Q: The target is a head-tail connector protein from an unclassified Sphingomonas.

Target sequence: MLTVDQKRIILGENATTSDADVQLAYDLYRESLRNHVGADAGPDVYDTLDRLAAAAQRAVRNEVGWDVPAGDLDRPVIDTAASLLVGLWFANREAVAVGTQKAELPLSVTWLLMPIKKWVC

Starting minibinder: SASAYYRIKAERYRIAIETLEAQLERSEDERERNFIKREKAKLEGYLEAVEAAIEREERRERRSS

Predicted starting complex, target first:
């Protein structure tokens, strides 16, 4: 189970957003992911989505090179990219688990992120 | 300038929308297609809001000059 702090990181929410608001926003986000992947509600599916959402947001953060917070005008593109990754990885979740986890993201995702990417040290 | 900032963000939305359109053209899975359509529509809404912000800021900049 994800902690409220882990959910805050996934959403890009800062410390001023209440725990209740973070929890609500995360539940809505996770439901959108479940609808995307076409899975029935259930604890096994939610556990999988929690892990994939965290991994996808981390992968997108690593690609762009900076923390894009909730409310930033770039954030919707971040969330779209992460959701595409969740969809791809959900369909191939055994391959991700067996160590095909590469830093290299699909072109469909990297094209979305390229304009946002931080190119300077 | 404030309008230059919003113009950069609008261009990022346009690029993202075009990328999703290309993915949609290549997708044969109905569920994937529906997801891409929903994400595209969401970004189009954000683009519209940013375009309105550009117009507002450019009016303000003209009055200030």

All structures and changes in binding here are computed predictions, not experimental observations.

The first variant is E39Q/V50W. Binder E39 hydrogen-bonds to target T80, and binder V50 rests against target L73. What happens?

A: It scores far below the starting design, with no reliable pose. Glutamine may weaken the hydrogen bond, or tryptophan may be too bulky, but the two effects cannot be separated.

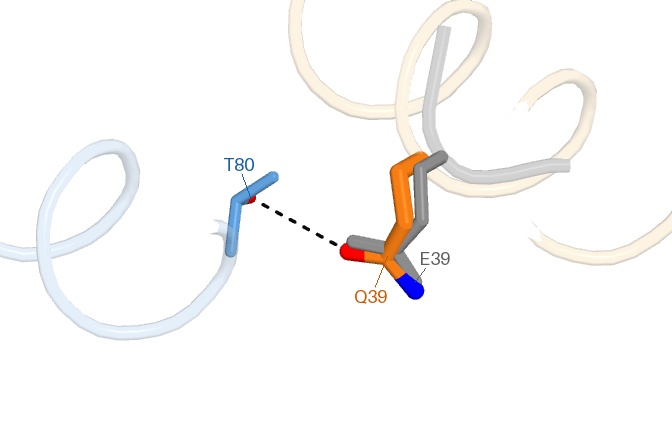
E39Q beside target T80, with the old side chain gray, the new one orange and target residues blue. These views use one predicted model apiece and draw its polar contacts as dashes; only those that persist from model to model count as bonds in the text.

Q: What about L43I, where the leucine in the binder's second helix touches target P76?

A: This scores above the start and becomes the incumbent. I43 keeps target P76 and reaches V77, while binder Y13 now also lies against target L73. Branching nearer the backbone probably suits this nonpolar patch.

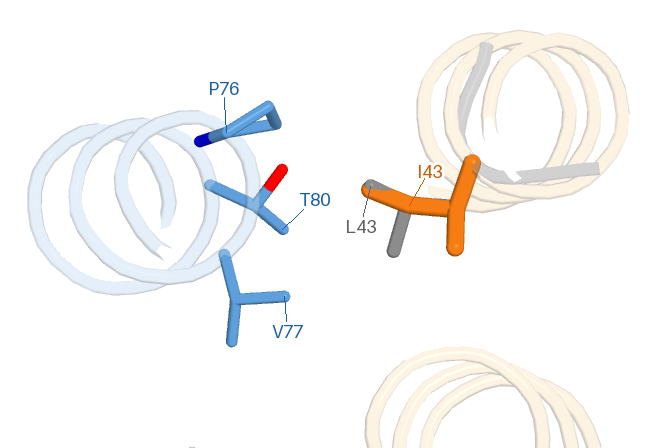
L43I with target P76, V77 and T80.

Q: Next is Y5E/K9E/R12H/Y46E. Binder Y5 touches target L73, K9 and R12 form salt bridges with target D74, and Y46 meets target P76.

A: The variant falls far below the incumbent and has no dependable placement. Trading positive charges and aromatic rings for mostly acidic groups plausibly sets up repulsion near target D74.

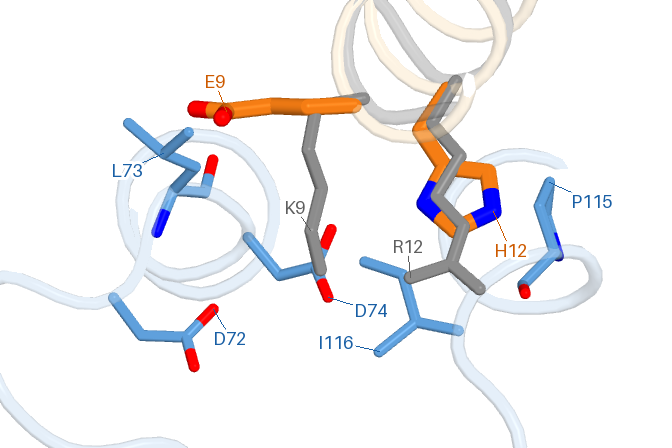
R12H and K9E, overlaid on the earlier pose, near target D72, L73, D74, P115 and I116.

Q: And R31K/F35L? Binder R31 lies against target G38, and F35 spans target H36, S83 and L84.

A: It scores far below the incumbent. K31 has no lasting contact, and L35 keeps target H36 and L84 but loses S83. Both smaller side chains seem to cover less surface.

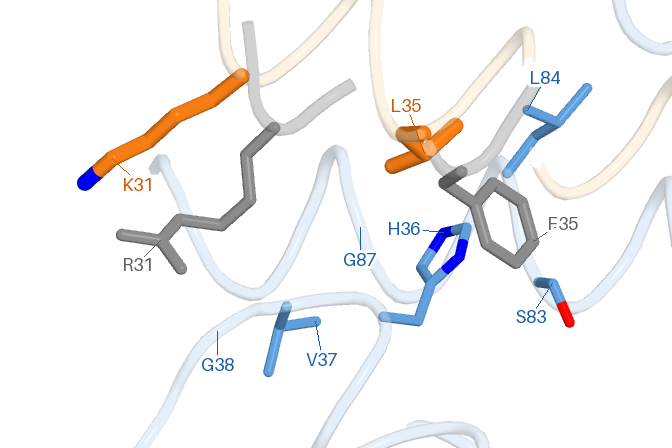
F35L and R31K near target H36, V37, G38, S83 and L84.

Q: In K9R/T19H, the old lysine touches target L73 and pairs with D74, and the old threonine touches target L112. How does it fare?

A: Far below the incumbent. R9 retains the salt bridge but packs less against target D74, and H19 shifts from target L112 to W111. Either may fit poorly, so preserving charge is no guarantee.

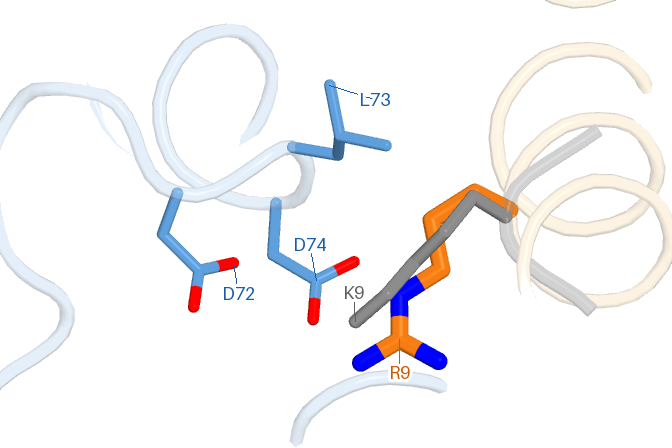
K9R with target D72, L73 and D74.

Q: What does T19V do to that contact with target L112?

A: It scores about level with the incumbent and is not kept. Valine touches target S108, W111 and L112, but binder Q23 loses its packing against S108, perhaps offsetting the gain.

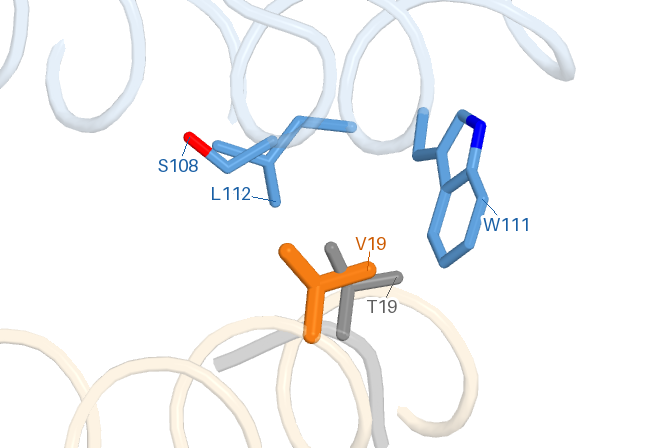
T19V with target S108, W111 and L112.

Q: Now L20I/R38S/E39Y/Y46F. Binder L20 and E39 meet target T80, R38 grazes target H36, and Y46 rests on target P76.

A: The score lands far below the incumbent's, and the pose is uncertain. Losing glutamate's hydrogen bond to target T80 is one possible cause among these changes.

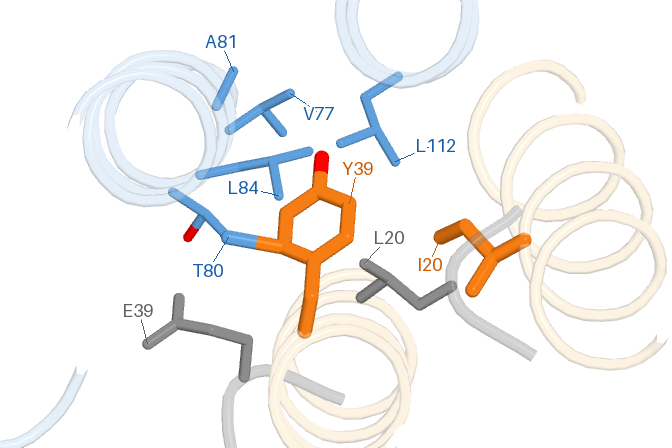
E39Y and L20I near target V77, T80, A81, L84 and L112.

Q: How about R12Q/A16L/L20A/F35Y? In order, the old residues contact target D74 and P115, V77, T80, and the H36/S83/L84 patch.

A: This variant scores far below the incumbent, without a trustworthy pose. Glutamine cannot form a salt bridge, and leucine may crowd target V77, though no single change is isolated.

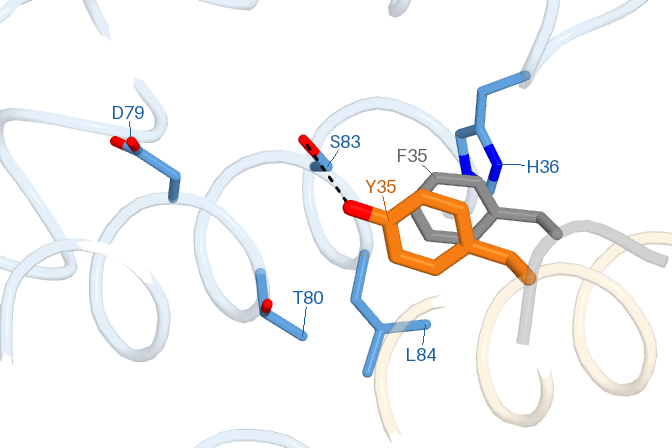
F35Y near target H36, D79, T80, S83 and L84.

Q: Consider I15S/T19V/Q23L/E25A. Binder I15 touches target P115, T19 touches target L112, Q23 hydrogen-bonds to the backbone of target S108, and E25 has no consistent partner.

A: It scores above the incumbent and replaces it. V19 meets target S108, W111 and L112, and L23 lies against S108 without the hydrogen bond. S15 only brushes target P115, and A25 stays clear. Nonpolar neighbors at 19 and 23 may suit this largely hydrophobic surface. Since T19V alone makes little difference, the gain seems to need at least one other change.

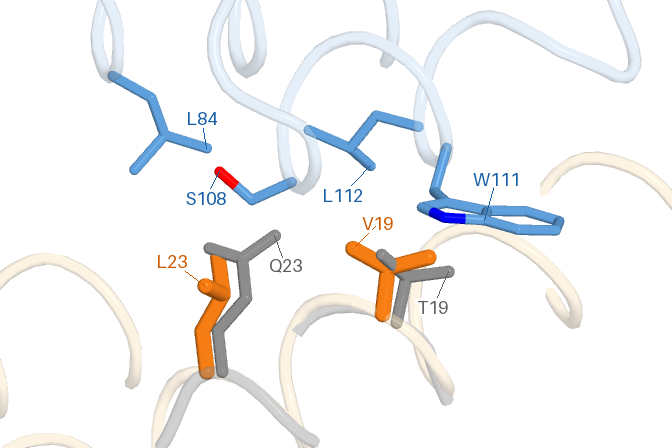
T19V and Q23L with target L84, S108, W111 and L112.

Q: What of N34R/I36L, where neither old residue steadily touches the target?

A: The pair scores above the incumbent, and both changes carry forward. R34 makes no stable contact, L36 grazes target L84, and binder L20 loses target T80. These contacts do not explain the gain.

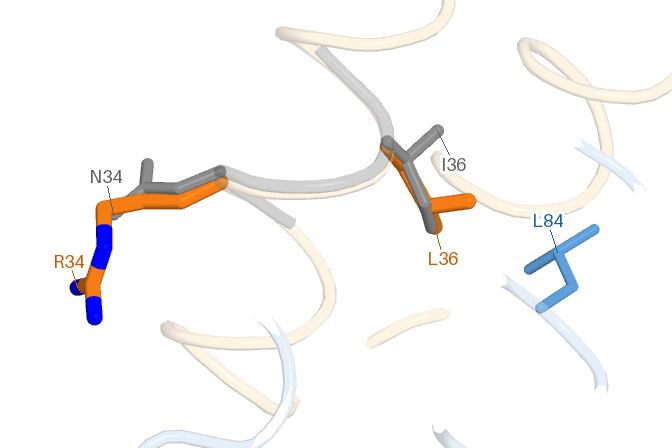
I36L and N34R with target L84.

Q: Next comes K9E/R12K/A16H/Y46Q. Binder K9 pairs with target D72 and D74, while R12 pairs with D74 and hydrogen-bonds to the backbone of target P115. A16 and Y46 touch target V77 and P76, respectively.

A: It drops far below the incumbent, with no clear pose. Glutamate at 9 probably repels the target's aspartates, although the other changes could matter too.

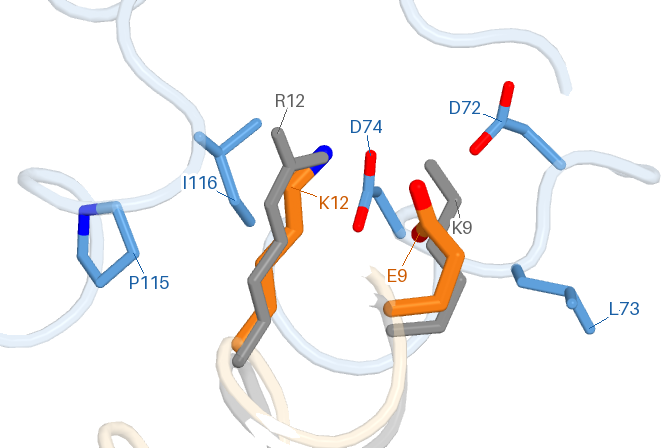
K9E and R12K, overlaid on the earlier pose, near target D72, L73, D74, P115 and I116.

Q: And R12K/Y13F/L23A/Y46R? Binder R12 links target D74 and P115, Y13 hydrogen-bonds to the backbone of target L73, L23 touches target L84 and S108, and Y46 meets target P76.

A: The result is far below the incumbent, and the placement is unreliable. Lysine may not bridge two partners as arginine does, and the changes at 23 and 46 may cost nonpolar packing.

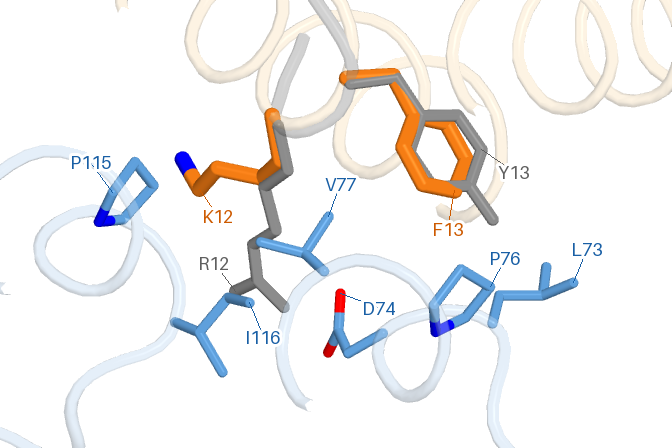
R12K and Y13F, overlaid on the earlier pose, near target L73, D74, P76, V77, P115 and I116.

Q: What about F35K alone, replacing the ring that covers target H36, S83 and L84?

A: It scores far below the incumbent. Lysine keeps only target H36. As this is the sole change, the site appears to prefer a broad nonpolar face to a flexible, charged chain, consistent with the reduced coverage by leucine earlier.

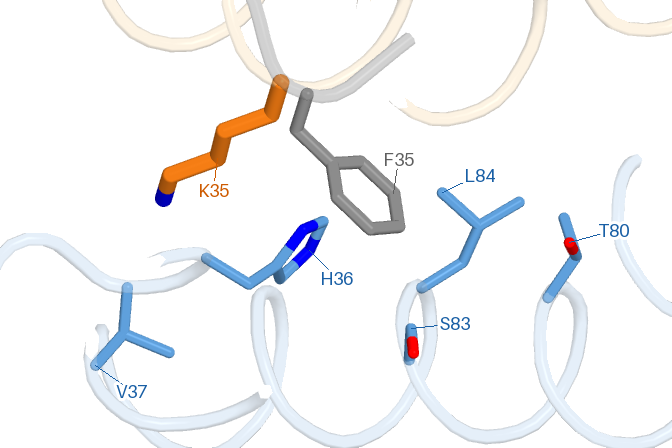
F35K near target H36, V37, T80, S83 and L84.

Q: Then Y13L/A49Y. Binder Y13 has that backbone hydrogen bond and lies against target L73 and V77, while A49 has no regular contact.

A: Scoring above the incumbent, this variant takes its place. L13 only skims target L73, P76 and V77, but binder Y49, Y46 and V50 all gain contact with L73. Binder Y5 loses target L73, and V19 loses target S108. Enclosing L73 from the second helix may outweigh the lost hydrogen bond, though neither change is tested alone.

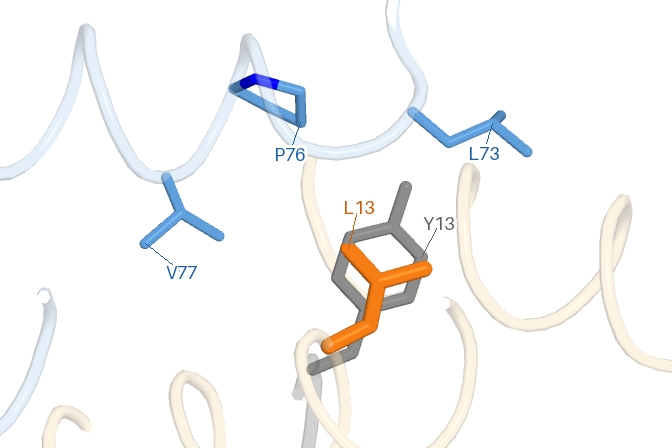
Y13L with target L73, P76 and V77.

Q: How does L13R/Y46T do? Binder L13 lightly touches target L73, P76 and V77, and Y46 covers target L73 and P76.

A: It ends up far below the incumbent, lacking a credible pose. A charge beside this hydrophobic patch and the loss of a ring over it are both plausible causes.

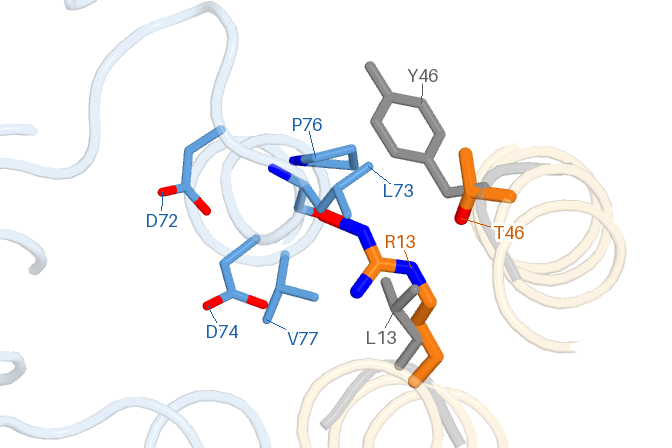
L13R and Y46T near target D72, L73, D74, P76 and V77.

Q: And K9A/E39D, where the lysine pairs with target D72 and D74 and the glutamate hydrogen-bonds to target T80?

A: This scores far below the incumbent, with its position unresolved. Alanine cannot make the salt bridges, and aspartate may be too short to reach target T80. Either could be responsible.

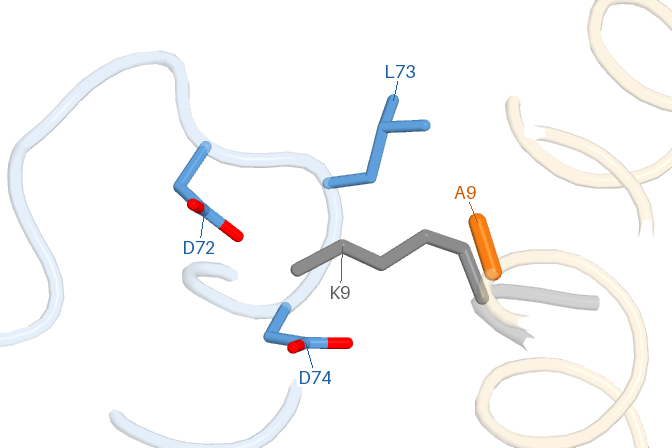
K9A with target D72, L73 and D74.

Q: Which design is best overall?

A: The one combining Y13L/I15S/T19V/Q23L/E25A/N34R/I36L/L43I/A49Y. It scores far above the start, and its interface is predicted with confidence.

Final sequence: SASAYYRIKAERLRSAIEVLEALLARSEDERERRFLKREKAKIEGYLEYVEAAIEREERRERRSS

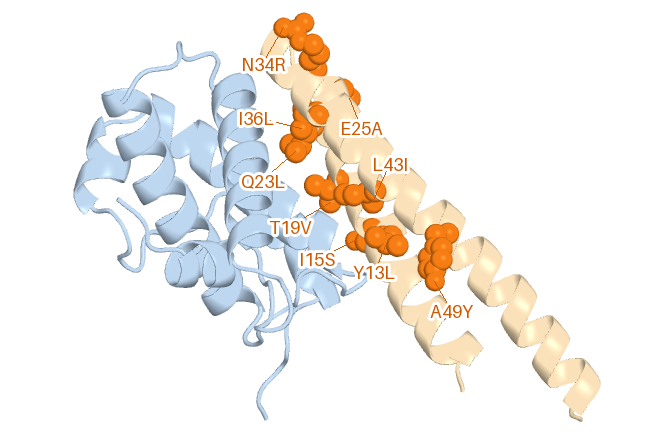
The final complex, with the target pale blue, the binder pale orange and side chains that differ from the start as orange spheres.

Q: What does this target want from a binder?

A: The predictions favor hydrophobic cover over target L73, P76 and V77, supplied by binder Y6, Y46, Y49 and V50, a small A16 and a branched I43. They favor phenylalanine at binder 35 against target H36, S83 and L84, and accommodate nonpolar V19 and L23 along target S108, W111 and L112.

Polar contacts frame this packing. Binder K9 pairs with target D72 and D74, R12 links target D74 to the P115 backbone, E39 hydrogen-bonds to target T80, and R31 reaches the backbone of target H36.

The predictions argue against lysine at binder 35, acidic groups facing the target's aspartates, and replacing K9, R12, R31, E39 or Y46, even with similar residues. Only the first warning rests on an isolated change; the others are inferred from variants with several changes.